Biochemist: The target is an HNH nuclease domain-containing protein from Macrococcus caseolyticus, possibly just one domain of it: MARRKKYSEELIEYVREISEGSLRDEILEKTNSKFGLKLTKERLDYLMTQNRIKTGIKTSEQRKRPIGSERETGSRKIMIKIAEPSVWEYKHIVEWRKHYGEIPKGYVVSARNRDLRDTRIENLMLLTKQQVGYLSRKTLKDIDYINDDVIKLINFMIEIKKASEKLKDK

The starting design is a 77-residue minibinder: DFFDEVYEWLKSGDYPPEVRKALEKLQEAMNLLSLGPDLSPEAKEAALSEATAKGKELLKALKELEEEEEEEEEEEE

Structure prediction before any mutation:
């Protein structure tokens, strides 16, 4: 599969001709379209390297992604590009704002199924930062779904803490 | 962790048996819930329901104690 492939002079000269000032994705699309090919990015990169063809565009500009691009973070959240030059936002926050507007102070947009990559609006809910803190505790972190009973329990835990502190102060 | 804070405080105080009993029941329910991945879905649901019920009982007992202390303060005037 990964055998070296000799490319026709016509192909190489076409790539050379269109490359200056072009993004590699553009070169790839145009080249595959013109010659009826299915080159991968890796094969195009090899062809360009072997024939000393350069775009003149910085590597960072080559990686420039269009608005609406998505990526998953290491914390299992989706980020979406919302503006140039590189303004990214969490997709669950973008979806919340689209449907409901600004997030009130002291609140966090949370996922009912505890998976923030699932940004369907019916899966999103507001929780206070204090409620989120309780969901992270050892006894509750393995709950698979945040239903009404989970919320009731968390609210009771919050109120029990308040009541105990009030009695302690007396 | 949560219960470590509340339990140590309540254990050290001179509180009515009803408050202590409610705390112990809640602690038992939360210990069961903490078994997490080892529980069947049905057992998780039951443990969650029990923990919620016992949490309500403890809160009620604490609120009643607050009312009793306020009434005693008024009577001692």
């Amino acid at each position: 599969m990964a055998r070296r492939k000799k490319y026709s002079e016509e192909l190489i000269e076409y790539v050379r001709e269109i490359s200056e000032g072009s993004l590699r994705d553009e070169i790839l699309e145009k080249t595959n379209s013109k010659f009826g090919l299915k080159l991968t990015k890796e094969r195009l990169d090899y062809l360009m390297t072997q024939n000393r063809i350069k775009t003149g565009i910085k590597t960072s500009e080559q990686r420039k992604r269009p608005i609406g691009s998505e990526r998953e973070t290491g914390s299992r959240k989706i980020m979406i590009k919302i503006a140039e030059p590189s303004v990214w936002e969490y997709k669950h926050i973008v979806e919340w704002r689209k449907h409901y507007g600004e997030i009130p102070k002291g609140y966090v947009v949370s996922a009912r199924n505890r998976d923030l990559r699932d940004t369907r609006i019916e899966n999103l809910m507001l929780l206070t930062k204090q409620q989120v803190g309780y969901l992270s505790r050892k006894t509750l972190k393995d709950i698979d779904y945040i239903n009404d009973d989970v919320i009731k329990l968390i609210n009771f835990m919050i109120e029990i803490k308040k009541a105990s502190e009030k009695l302690k102060d007396k | 962790d949560f219960f470590d804070e509340v339990y140590e405080w309540l254990k050290s105080g001179d509180y009515p048996p009803e408050v202590r009993k409610a705390l112990e029941k809640l602690q038992e329910a939360m210990n069961l819930l903490s078994l997490g991945p080892d529980l069947s879905p049905e057992a998780k649901e039951a443990a969650l329901s029990e923990a919620t019920a016992k949490g309500k009982e403890l809160l009620k007992a604490l609120k009643e104690l607050e009312e009793e202390e306020e009434e005693e303060e008024e009577e001692e005037e």

Where do they meet?

Structural biologist: Mainly along a target helix presenting hydrophobic L153, F156, M157, I160 and L167 among charged residues, and at nearby loop residues such as R137 and T139. All structures and binding effects here are computed, not measured. Each design is compared with the reference, the best one so far.

Biochemist: Does A51V strengthen the binder's hold on the target?

Structural biologist: No, predicted binding gets far weaker. A51, in the binder's third helix, rests against target L153, and with valine no reliable complex emerges. The spot probably lacks room for a branched side chain.

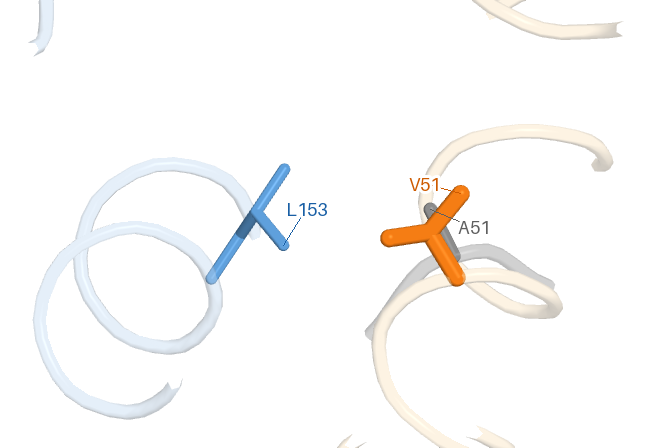
A51V beside target L153, with the old side chain gray, the new one orange and target residues blue. These views use one predicted model apiece and draw its polar contacts as dashes; the description keeps to bonds found in a majority of the models.

Biochemist: Which better describes E5F: a stronger binder than the reference, or a weaker one?

Structural biologist: Neither; it is predicted to bind equivalently. In the first helix, E5 forms a salt bridge with target K161, whereas phenylalanine lies against target K161, S164 and E165. Elsewhere, binder E69 gains a salt bridge to target K170 and binder T52 loses a hydrogen bond. The gains and losses may cancel, and the reference stays.

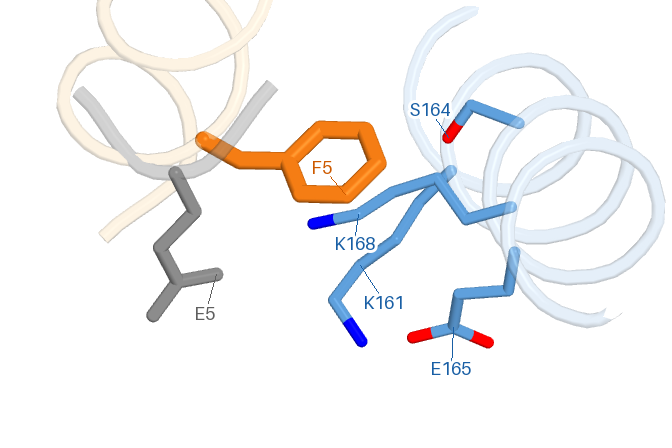
E5F with target K161, S164, E165 and K168.

Biochemist: Pick the word for L65W's binding: stronger or weaker?

Structural biologist: Stronger, by prediction. Leucine at this third-helix position touches target L167; tryptophan keeps that contact and reaches target K170. Its broad ring plausibly covers both the leucine and the lysine's hydrocarbon stem. This becomes the reference.

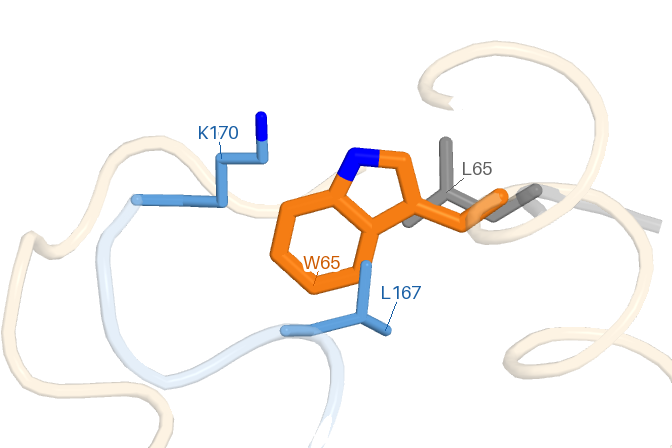
L65W with target L167 and K170.

Biochemist: Suppose I say E5R would impair recognition of the target. True?

Structural biologist: True, predicted recognition is severely impaired. In this reference E5 pairs with target R137 and K161, while arginine leaves no credible bound arrangement. Since phenylalanine is tolerated, the likely trouble is placing a positive charge among positive neighbours, more than losing the salt bridges.

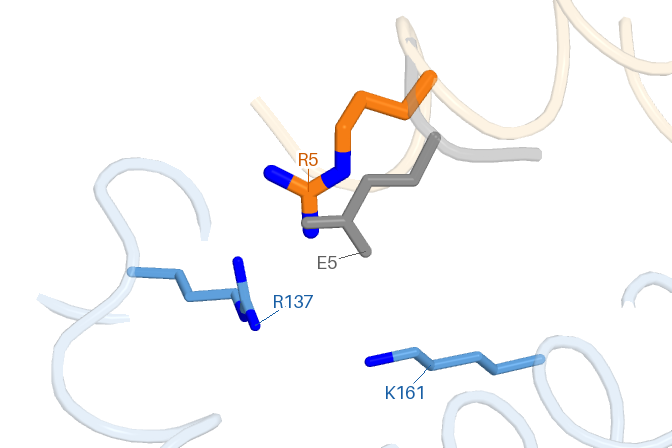
E5R with target R137 and K161.

Biochemist: Would D1Q hurt how the binder sticks?

Structural biologist: Yes, it's predicted to hurt. Both side chains at the binder's tip only graze target R137. Binder W9 loses contact with target K161 and E165, though binder L62 gains target L167. Removing a negative charge near arginine may matter, but the contacts don't settle it.

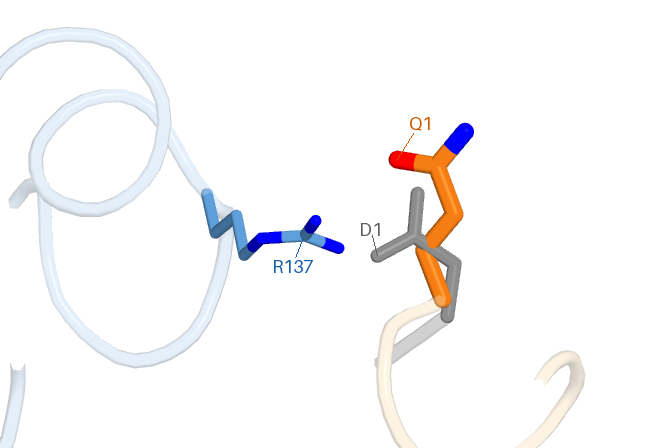
D1Q with target R137.

Biochemist: With W65 in place, does A51V strengthen the hold?

Structural biologist: No, modelled binding is much weaker. Alanine still meets target L153, and valine again yields no dependable complex.

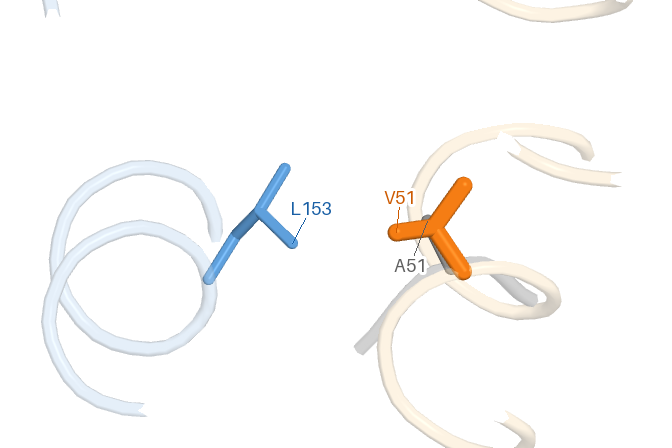
A51V with target L153.

Biochemist: Is F2L a stronger binder than the reference, or a weaker one?

Structural biologist: A weaker one, as predicted. F2, in the first helix, nestles against target Y134, M157 and I160. Leucine keeps Y134 and picks up target R137, but lets go of M157 and I160, and binder W9 shifts its contacts too. The larger aromatic ring seems better able to span this hydrophobic patch.

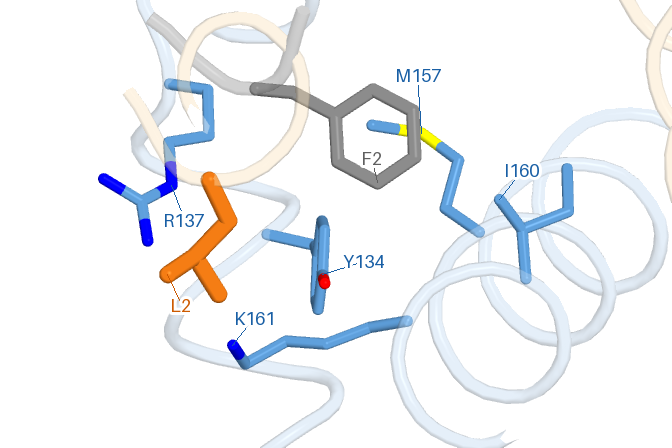
F2L with target Y134, R137, M157, I160 and K161.

Biochemist: Stronger or weaker for V6F?

Structural biologist: Neither; predicted binding is about equal. Valine in the first helix just brushes target I160 and S164, and phenylalanine sits firmly on both. However, binder F2 loses target Y134, and binder W9 trades target K161 and E165 for L167. The bulk may displace as much as it adds, and V6 stays.

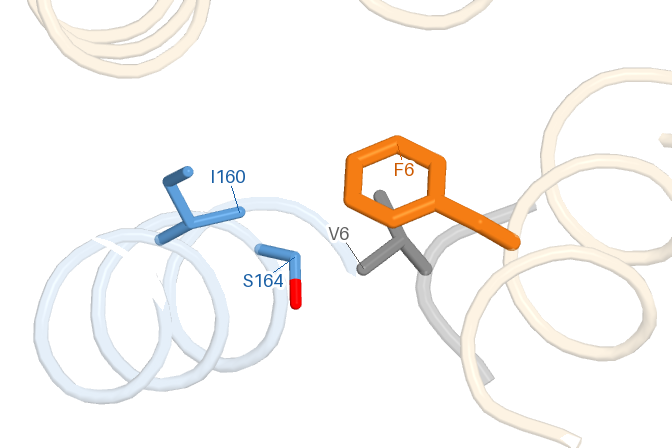
V6F with target I160 and S164.

Biochemist: F3M would impair recognition. True?

Structural biologist: Not true; recognition is expected to improve, making this the reference. Neither side chain at this first-helix position touches the target consistently. Binder V6 and L62 gain contact with target I160 and L167, respectively, while binder M30 and S34 lose target L153 and T139. The helices may settle differently, but no direct contact explains the gain.

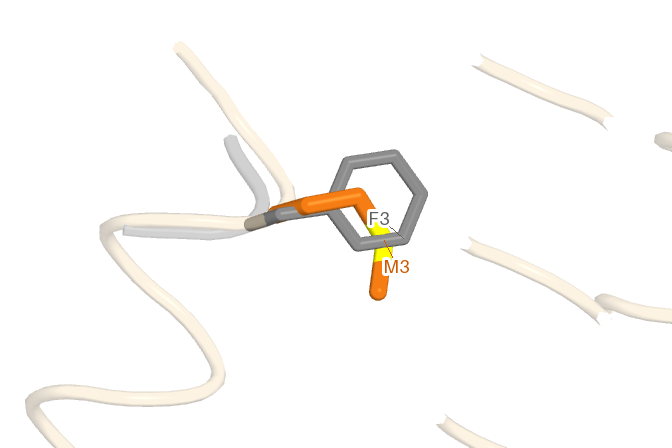
F3M, with no target residue close enough to be drawn.

Biochemist: Now that M3 is in, would A51V hurt?

Structural biologist: Yes, it's predicted to hurt badly. Alanine's fit against target L153 again gives way to no convincing complex, suggesting a local constraint that the other mutations don't relieve.

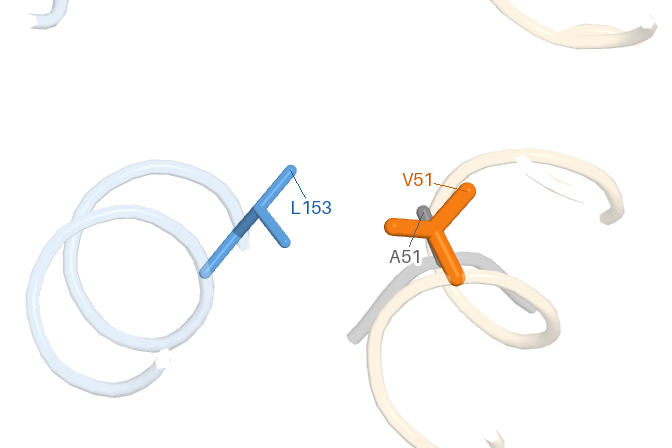
A51V next to target L153.

Biochemist: Does E70Q strengthen the hold?

Structural biologist: No, predicted binding stays roughly where it was. E70, late in the third helix, only skims target K170, and glutamine makes no lasting contact. That charge appears to contribute little, and the reference is unchanged.

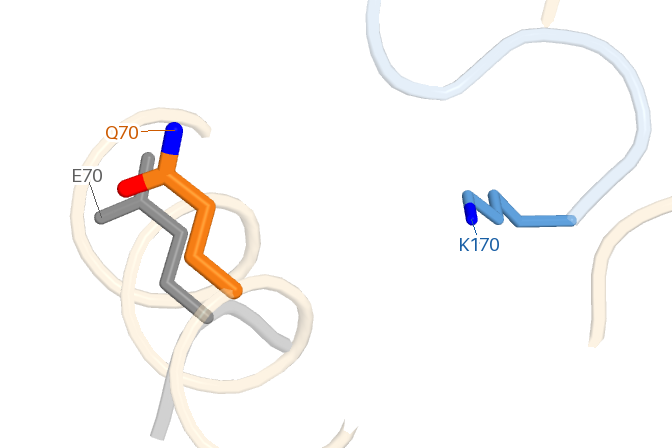
E70Q with target K170.

Biochemist: Which describes L26S, a stronger binder or a weaker one?

Structural biologist: A weaker one, in the prediction. L26, in the second helix, lightly touches target I160, and serine loses even that. Some new contacts form elsewhere, but binder F2 and V6 also come away from I160, and binder E5 loses its salt bridge to target R137. Leucine may be supporting the hydrophobic cluster from behind, which a small polar residue would do poorly.

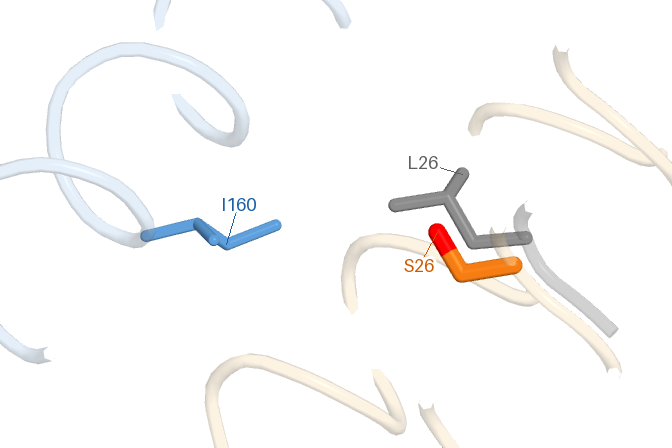
L26S with target I160.

Biochemist: And the word for M30A, stronger or weaker?

Structural biologist: Weaker is the prediction. From the second helix, methionine reaches target T139 and M157; alanine hardly reaches T139 and misses M157. Binder L33 and S34 pick up contacts with the target's loop, apparently too little to replace the long hydrophobic side chain.

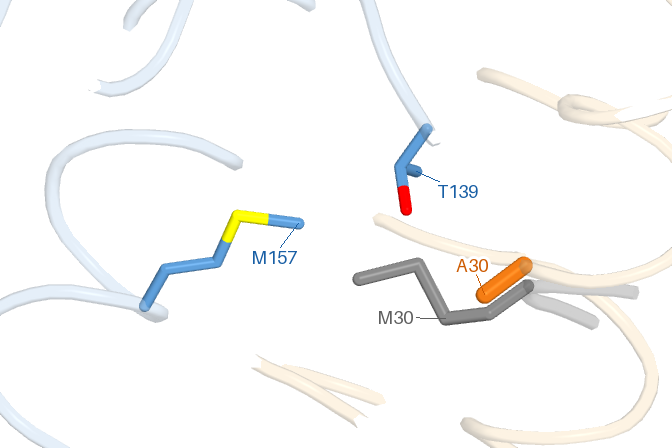
M30A with target T139 and M157.

Biochemist: On the current reference, E5R would impair recognition. True?

Structural biologist: True, and the predicted loss is large. Glutamate here pairs with target R137, and arginine again produces no trustworthy complex, consistent with charge repulsion.

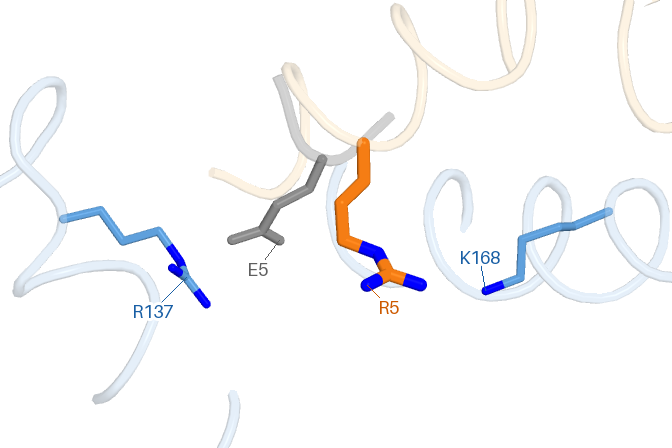
E5R with target R137 and K168.

Biochemist: Would T52V hurt how it sticks?

Structural biologist: No, it's predicted to help. In the third helix, T52 hydrogen-bonds to the backbone of target D149 and leans on target K152 and F156. Valine gives up the bond but touches all of those residues, plus target L153. Replacing a hydroxyl with a methyl keeps the shape and probably suits these largely nonpolar surroundings. This is the new reference.

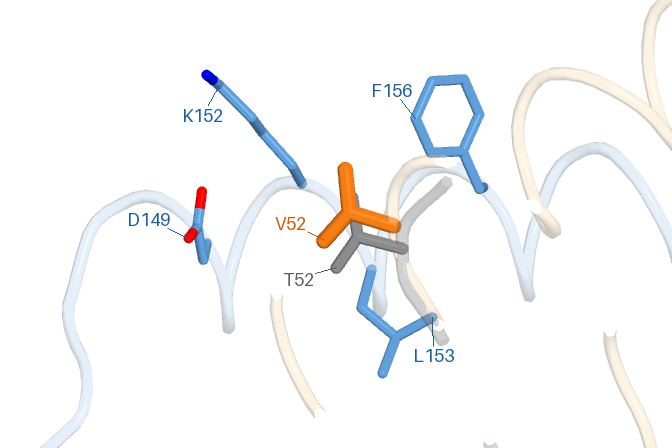
T52V with target D149, K152, L153 and F156.

Biochemist: Does A51H strengthen the hold?

Structural biologist: No, computed binding gets far weaker. Where alanine tucks against target L153, histidine gives no reliable complex. It differs chemically from valine, but both are larger than alanine, which points to crowding.

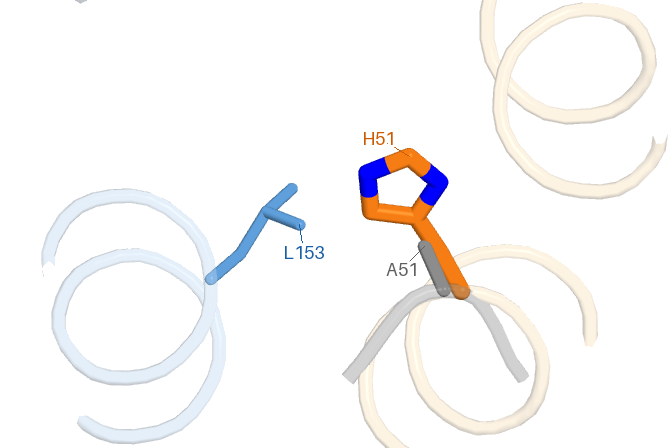
A51H with target L153.

Biochemist: Is S34V a stronger binder than the reference, or a weaker one?

Structural biologist: Neither; it is expected to bind about as well. Serine in the second helix barely reaches target T139, while valine rests on target K138 and T139. Extra contact with this loop seems to add little, so S34 stays.

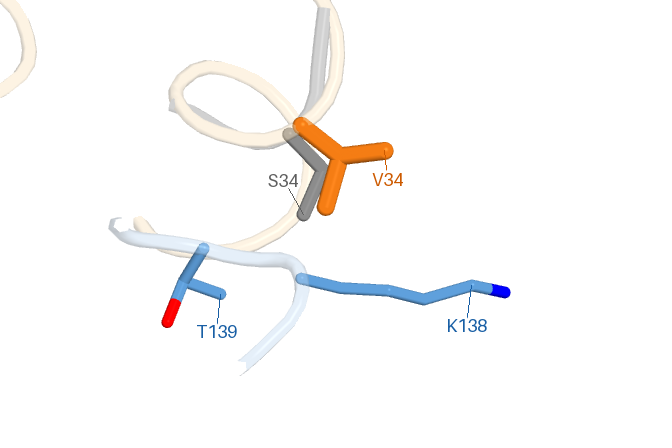
S34V with target K138 and T139.

Biochemist: Which design is best overall?

Structural biologist: The one carrying F3M, T52V and L65W. It has a confidently modelled interface and is predicted to bind far better than the start: DFMDEVYEWLKSGDYPPEVRKALEKLQEAMNLLSLGPDLSPEAKEAALSEAVAKGKELLKALKEWEEEEEEEEEEEE

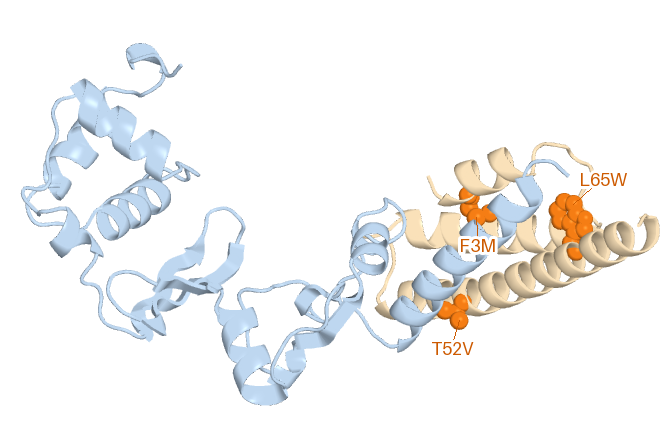
The whole final complex, with the target pale blue, the binder pale orange and side chains that differ from the start as orange spheres.

Biochemist: So what does this target want from a binder?

Structural biologist: The predictions favor hydrophobic coverage of its helix. On the binder, that means an aromatic ring at 2 for target Y134, M157 and I160, a long nonpolar side chain at 30, valine at 52 by target L153 and F156, and tryptophan at 65 over target L167. Binder W9, L48, L58, L59 and L62 also line the interface, and binder K44, E66 and E73 form salt bridges, though none of these is tested by mutation.

Around that core, the models prefer aspartate at binder position 1, methionine at 3 and leucine at 26, despite little direct contact. They favor keeping alanine at 51 and avoiding larger residues there, arginine at 5 near target R137 and K161, and smaller side chains at 2, 26 or 30.